# Mutating an antibody Fv against a bacterial DUF1214 domain

An arginine on a β-strand was the most distinctive residue of this site on a bacterial DUF1214 domain-containing protein, with tyrosines and other uncharged side chains around it. Nothing was tested at the bench, so all structures and binding effects here are model predictions.

Target sequence: MNVVPEDNDGNTPYTLTIAEKVPVDGFTSITVYNSKGYLEKNSLDAYSINNVTAQKNQDGTVTIHFGGDPSNSNYLPITPGWNYIVRMYQPKKELLEGSWKFPDSKAVK

Starting Fv: VH: EVQLLESGPGLVKPSQTLSLTCTVSGGSIRNNNIEWSWIRQHPGKGLEWIGYIFYIGITGYNPSLKSRVAMSVDTSKNQFSLTLSSVTAADTAVYYCARLQPGSYAFGIWGQGTLVTVSS VL: DIQMTQSPSSLSASVGDRVTIACRASQSVVFLLNWYQQKPGKAPKLLIYAASNLESGVPSRFSGSGSGTDFTLTISSVRPEDFATYFCQQSLDFPYTFGQGTKVDIK

Here is the predicted structure of the unmutated complex.
Amino acid sequence: MNVVPEDNDGNTPYTLTIAEKVPVDGFTSITVYNSKGYLEKNSLDAYSINNVTAQKNQDGTVTIHFGGDPSNSNYLPITPGWNYIVRMYQPKKELLEGSWKFPDSKAVK
Amino acid sequence: EVQLLESGPGLVKPSQTLSLTCTVSGGSIRNNNIEWSWIRQHPGKGLEWIGYIFYIGITGYNPSLKSRVAMSVDTSKNQFSLTLSSVTAADTAVYYCARLQPGSYAFGIWGQGTLVTVSS
Amino acid sequence: DIQMTQSPSSLSASVGDRVTIACRASQSVVFLLNWYQQKPGKAPKLLIYAASNLESGVPSRFSGSGSGTDFTLTISSVRPEDFATYFCQQSLDFPYTFGQGTKVDIK
């Protein structure tokens, strides 16, 4: 699933909060790309996060920070024209049939 | 430098189970971000992706083969394996193991391939 | 399943020619389109990943372009070692699928 944020100028941070239980028997990964489909080299080597290795909130959700403060947990750097791809391994019927929808990311104002 | 090598019988009789093992050298199979895959190439035809496995045992299979295919990993031997049950002549192919590169999602590392012939 | 269709199925070229190979997906693969070269008796070799990214060690005469459904592999000036079969492959959605191949032969 490819997502192109509406304000993908590289200067507008986004957050994505993922429910504790995504309907997958495997796992979910999020990978950030530049406008040309490259993984941008960065000092953190941070390109992607999956829900197995991600830091969880106290309520069991996972919040991913696209851009903004690099000290935030689950931080992924962004560039002008950025986008991300969500991969879901072993999706359950709820996801395949569309009765459960993957959450939208939100701009941080 | 990571290298992959397929091993297993080159000849399998119809209705039997095909079994192949991929040995990983020059790196560890234990990586949460790496899809280890099997891909086959039929004589004179294109490539068909069979499935992936992550070292923790999470798998996904091509729907065309799902009822007959299983994959497993042995982390102590740095190996992953393929079984394909109830084979027919249509399963005759060169079988490759391959590593999908994280982030790029391209098969950057391939084994040399092993021909498996299904014949009486 | 996302069907990958290459054209042409085969072509003949002389050393120094510009070669282009097209790949069309039955639905958008965004930019997750890869190109491989395969010589007889050998495993495929990755050339281009994510539509336009040159794999390390691949000569700069190879380039890729396109997004969505329409992609092109270009060899700017064909060399003797480039006569091979080329495959495109999408990695956006399962099952991963390959084009049927394009054979590039010496004219």

H: and L: mark the antibody's heavy and light chains, each numbered sequentially; unprefixed residues are the target's. That arginine, Arg87, formed a salt bridge with H:Glu35 and hydrogen bonds with L:Tyr96 and the L:Ser91 backbone. Nearby, H:Tyr52, H:Phe54 and L:Phe94 packed against Tyr89. The starting Fv was the first running best.

## H:Pro102Ala + H:Ser104Thr + L:Leu32Asp

Both CDR-H3 residues grazed Leu39, while L:Leu32 in CDR-L1 rested on Ile85. The mutant ranked far worse and was dropped. It could not be placed confidently on the target. A carboxylate against isoleucine is a plausible cause, but no mutation was isolated.

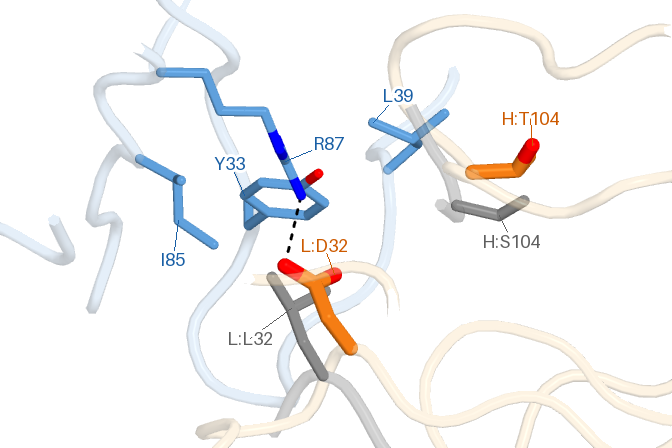
L:Leu32Asp and H:Ser104Thr near Leu39, Ile85 and Arg87, with old side chains gray, new ones orange and target residues blue. Throughout, dashed lines are the polar contacts of just the one model drawn; some don't hold up in repeat predictions, and the text doesn't count them.

## H:Tyr105Phe

This CDR-H3 tyrosine hydrogen-bonded to Thr31 and lay against Arg87. Predicted affinity was about unchanged, so tyrosine stayed. Phenylalanine lost the hydrogen bond but packed on Arg87 and Tyr33, suggesting the hydroxyl was dispensable.

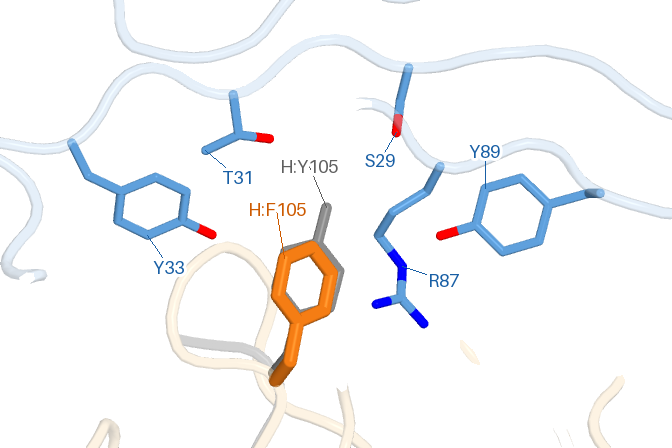
H:Tyr105Phe with Thr31, Tyr33 and Arg87.

## L:Val30Asp

L:Val30 in CDR-L1 packed against Asn2. Aspartate was expected to reduce affinity and was rejected. It still touched Asn2, so the cost may lie in partly desolvating a charge without a compensating partner.

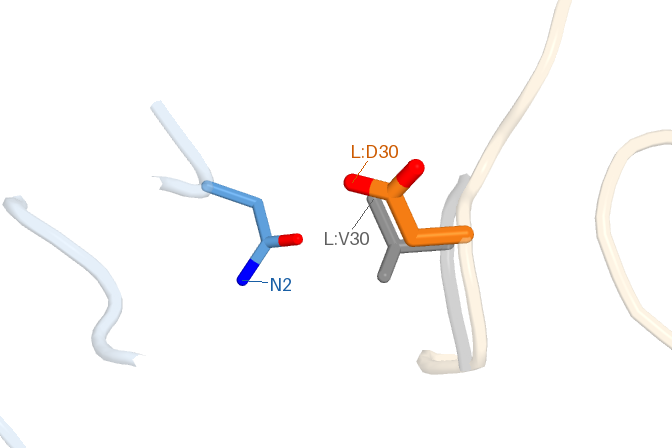
L:Val30Asp beside Asn2.

## H:Phe54Tyr

In CDR-H2, H:Phe54 contacted Phe27 and Tyr89. Adding a hydroxyl ranked far worse, and phenylalanine remained. No reliable pose emerged; perhaps this aromatic patch had neither room nor a partner for the polar group.

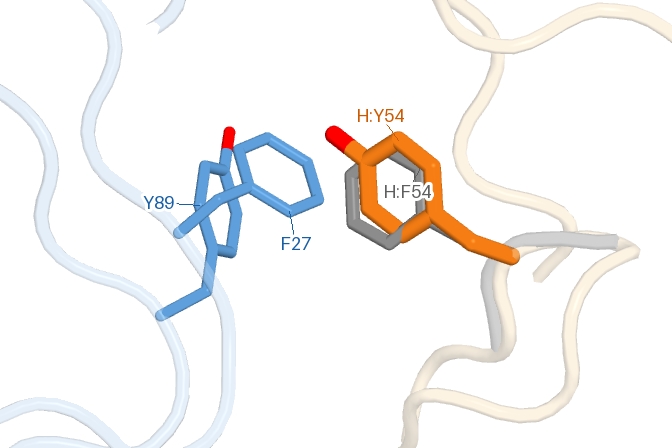
H:Phe54Tyr overlaid on the earlier pose, with Phe27 and Tyr89.

## H:Tyr105Gly + L:Leu32Ile + L:Leu92Met

The original residues contacted Thr31 and Arg87 (H:Tyr105), Ile85 (L:Leu32) and, marginally, Arg87 (L:Leu92). This combination was discarded after ranking far worse. Its binding mode was uncertain. Removing the ring from Arg87 is one suspect, though the other mutations could have contributed.

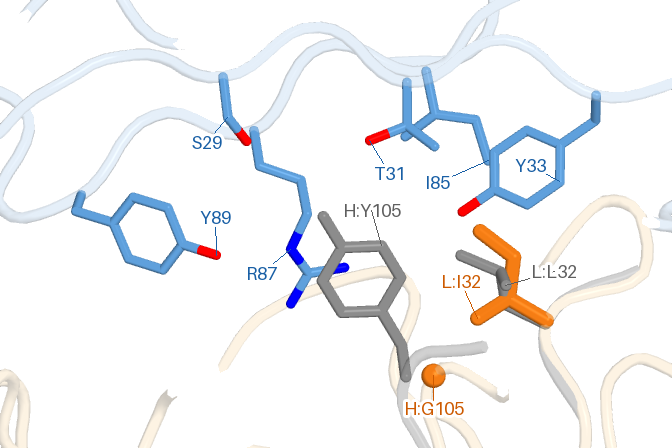
H:Tyr105Gly and L:Leu32Ile overlaid on the earlier pose, near Thr31, Ile85 and Arg87.

## L:Val30Ala

Here the valine against Asn2 was shortened. The ranking hardly moved, and valine was retained. Alanine still reached Asn2, which suggests the trouble with aspartate was its charge rather than the loss of valine's bulk.

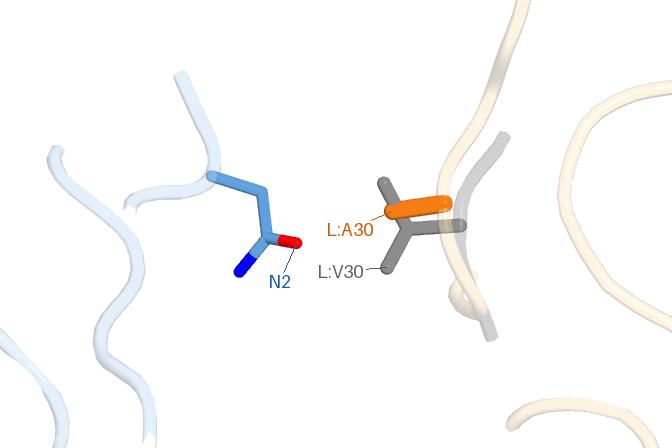
L:Val30Ala beside Asn2.

## L:Leu92Tyr

L:Leu92 in CDR-L3 only brushed Arg87. Tyrosine was expected to enhance affinity, and this mutant became the running best. The new side chain hydrogen-bonded to the Asn2 backbone, apparently using its reach and polar tip to anchor the target's N-terminus.

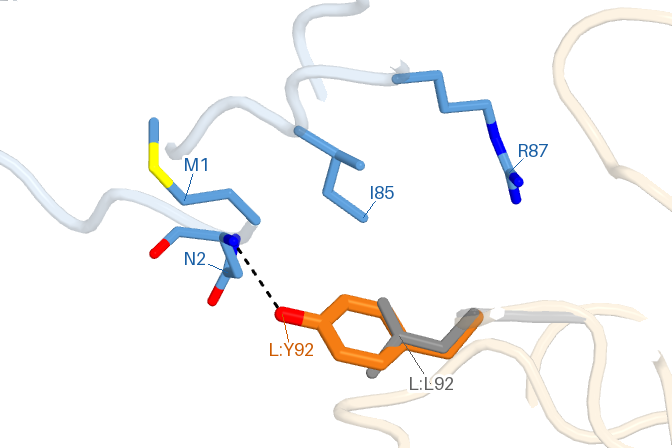
L:Leu92Tyr with Met1, Asn2, Ile85 and Arg87.

## L:Tyr49Asn

This framework tyrosine just before CDR-L2 had no persistent target contact. The mutant ranked better and was carried forward. Asparagine made no steady contact either, but L:Ala50 now packed on Tyr38 and L:Ser52 hydrogen-bonded to it. The smaller residue may have let the loop settle closer.

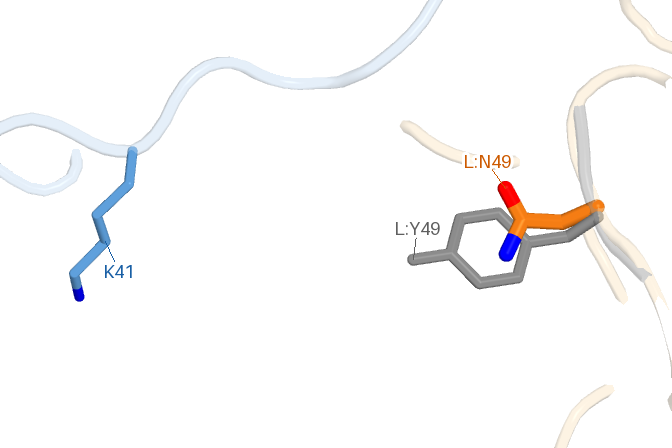
L:Tyr49Asn with Lys41.

## H:Gln101Arg + H:Pro102Glu + H:Gly108Asp

Of these CDR-H3 residues, only H:Pro102 had a steady contact, a light one with Leu39. The set ranked about level with the running best and was not adopted. H:Glu102 hydrogen-bonded to Ser29 and packed on Ser48, while the other two stayed clear. Losing the H:Tyr105 bond to Thr31 and L:Ala50 packing on Tyr38 may have offset those gains.

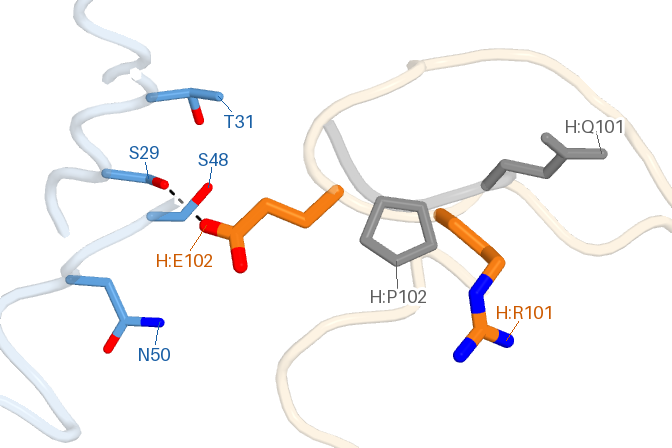
H:Pro102Glu and H:Gln101Arg near Ser29, Thr31 and Ser48.

## H:Leu100Ala + H:Pro102Glu + H:Gly108Asp

H:Leu100, like H:Gly108, made no lasting target contact, and H:Pro102 skimmed Leu39. Together these mutations were expected to enhance affinity, and all three entered the running best.

H:Glu102 hydrogen-bonded to Ser48, whose hydroxyl suits a carboxylate; H:Ala100 and H:Asp108 did not engage the target. The H:Tyr105 bond to Thr31 disappeared, as did packing of H:Asn32 on Thr53 and H:Glu35 on Tyr89. Since the previous mutant shared two mutations, having H:Ala100 or lacking H:Arg101 made the difference, possibly through loop shape.

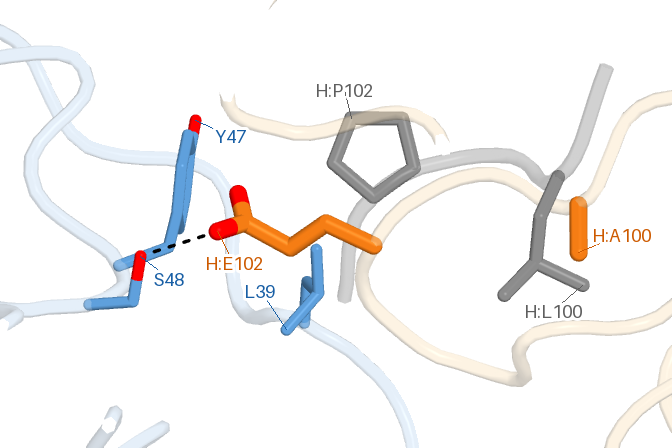
H:Pro102Glu and H:Leu100Ala near Leu39, Tyr47 and Ser48.

## L:Tyr92Lys

By now L:Tyr92 packed on Asn2 and Ile85 besides bonding to the Asn2 backbone. Lysine ranked worse, so tyrosine was kept. Only a faint contact with Arg87 remained. A flexible cation is probably a poor replacement for a ring, especially beside arginine.

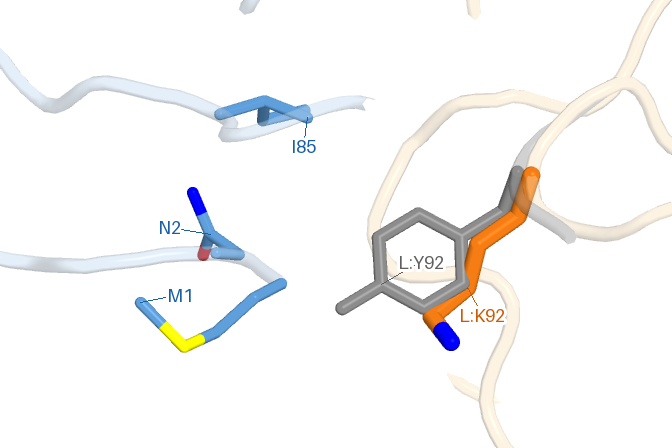
L:Tyr92Lys with Met1, Asn2 and Ile85.

## L:Phe31Ser

This CDR-L1 ring lay against Tyr33, Gly37 and Ile85. The mutation was expected to reduce affinity and was not kept. Serine contacted only Gly37, presumably being too small to cover the hydrophobic surface.

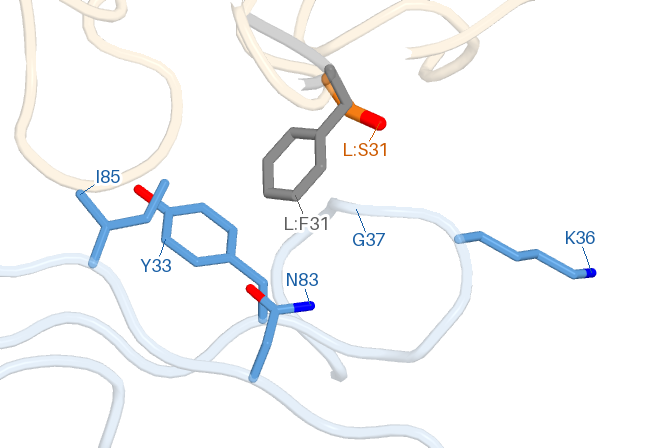
L:Phe31Ser with Tyr33, Gly37 and Ile85.

## H:Glu102Asp

H:Glu102 held a hydrogen bond to Ser48. Shortening it by a methylene ranked far worse, leaving glutamate in place. Aspartate merely grazed Leu39 and Ser48, and L:Ala50 came off Tyr38. The charge was the same, so reach seems to have mattered.

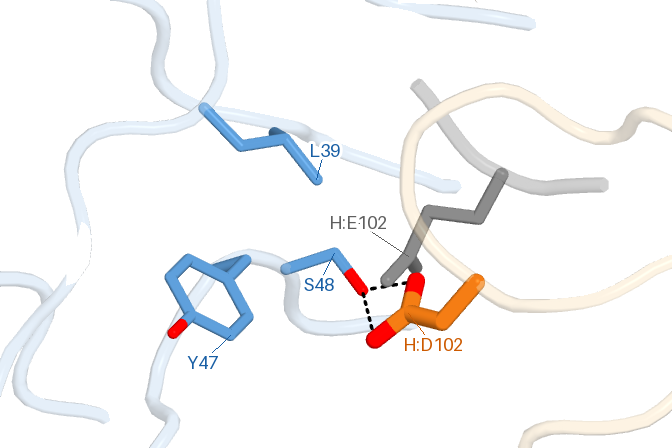
H:Glu102Asp with Leu39, Tyr47 and Ser48.

## H:Phe54Glu

The ring against Phe27 and Tyr89 was exchanged for an acid. A large reduction in affinity was expected, and the mutant was set aside. Glutamate found no stable contact, and the interface shifted: H:Glu35 and H:Tyr52 lost Tyr89, and H:Ile58 traded Gly26 for Val52. New contacts from H:Tyr61 to Tyr89 and H:Glu102 to Leu39 apparently could not replace the aromatic packing.

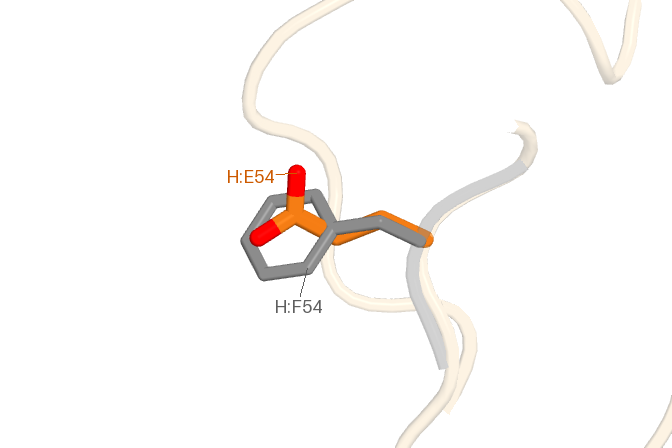
H:Phe54Glu with the old binder overlaid on the new pose, and no target residue near enough to draw.

## H:Phe54Met + L:Phe31Gln + L:Ala50Gly

H:Phe54 touched Phe27 and Tyr89; L:Phe31 covered Tyr33, Gly37 and Ile85; L:Ala50 met Tyr38. The triple ranked worse and went no further. Methionine retained only Phe27, glutamine only Gly37 (adding a backbone hydrogen bond), and glycine scarcely reached Tyr38. H:Glu35 and H:Tyr52 again lost Tyr89, although H:Asn32 gained Asn50, Val52 and Thr53. Reduced nonpolar packing is a likely cause, but the blame cannot be apportioned.

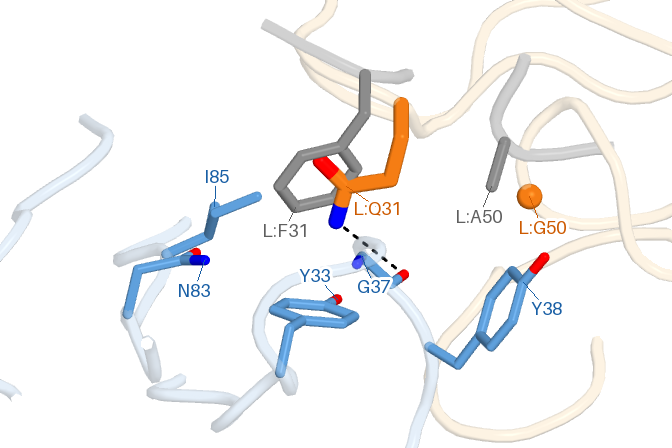
L:Phe31Gln and L:Ala50Gly with Tyr33, Gly37, Tyr38 and Ile85.

## L:Ser91Ile

This CDR-L3 serine bonded to Arg87 through its backbone. Isoleucine was expected to reduce affinity sharply, and serine stayed. The backbone bond survived, but Arg87 lost its H:Glu35 salt bridge and L:Tyr96 hydrogen bond, despite new contacts elsewhere. The branched side chain probably crowded the arrangement around the arginine.

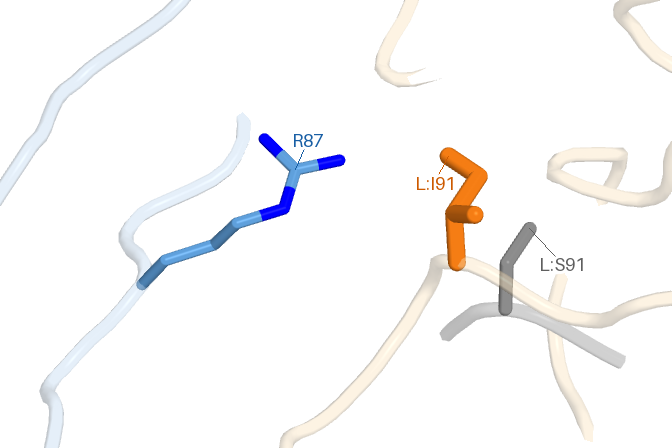
L:Ser91Ile beside Arg87.

## H:Tyr105Phe + L:Tyr92Leu + L:Asp93Ile

H:Tyr105 packed on Arg87, L:Tyr92 held Asn2 and Ile85, and L:Asp93 had no regular contact. The mutant ranked worse, so the running best stood. H:Phe105 still met Arg87 and L:Ile93 stayed clear, but L:Leu92 only brushed Arg87, and L:Ala50 lost Tyr38. Earlier single mutants point to the loss of L:Tyr92, without excluding a role for L:Ile93.

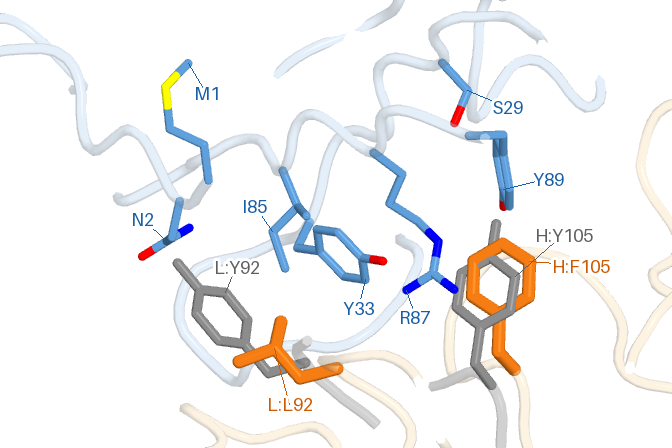
H:Tyr105Phe and L:Tyr92Leu near Asn2, Ile85 and Arg87.

## The overall best design

The best design combined H:Leu100Ala + H:Pro102Glu + H:Gly108Asp + L:Tyr49Asn + L:Leu92Tyr. It ranked far better than the start, with a confidently predicted interface.

Final Fv: VH: EVQLLESGPGLVKPSQTLSLTCTVSGGSIRNNNIEWSWIRQHPGKGLEWIGYIFYIGITGYNPSLKSRVAMSVDTSKNQFSLTLSSVTAADTAVYYCARAQEGSYAFDIWGQGTLVTVSS VL: DIQMTQSPSSLSASVGDRVTIACRASQSVVFLLNWYQQKPGKAPKLLINAASNLESGVPSRFSGSGSGTDFTLTISSVRPEDFATYFCQQSYDFPYTFGQGTKVDIK

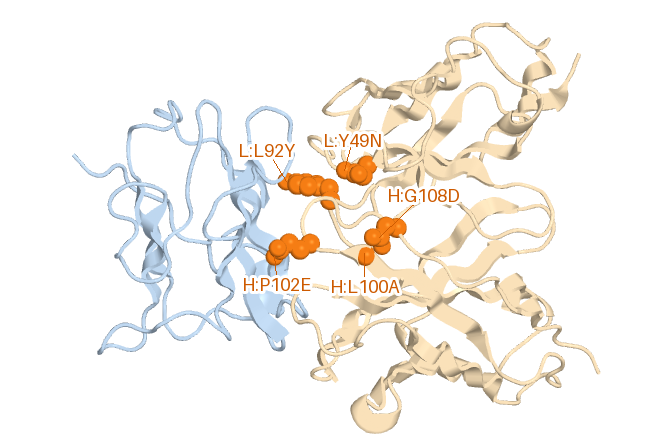
The final complex, with the target pale blue, the binder pale orange and mutated side chains as orange spheres.

## What this target wants from a binder

The predictions favor preserving the network around Arg87: an acid at H:35, a hydrogen-bonding tyrosine at L:96, a small residue at L:91 and an aromatic ring at H:105, with or without its hydroxyl. They also favor phenylalanine at H:54 against Phe27 and Tyr89, supported by H:Tyr52 and L:Phe94, and at L:31 over Tyr33 and Ile85.

Around that core, they prefer tyrosine at L:92 to reach Asn2 and Ile85, and glutamate at H:102 to reach Ser48, in a loop also carrying H:Ala100 and H:Asp108. Asparagine at L:49 appears to help CDR-L2 meet Tyr38, while L:30 accepts either valine or alanine.

They argue against a hydroxyl or charge at H:54, aspartate at L:30 or H:102, branched bulk at L:91, and removing the rings at L:31 or L:92.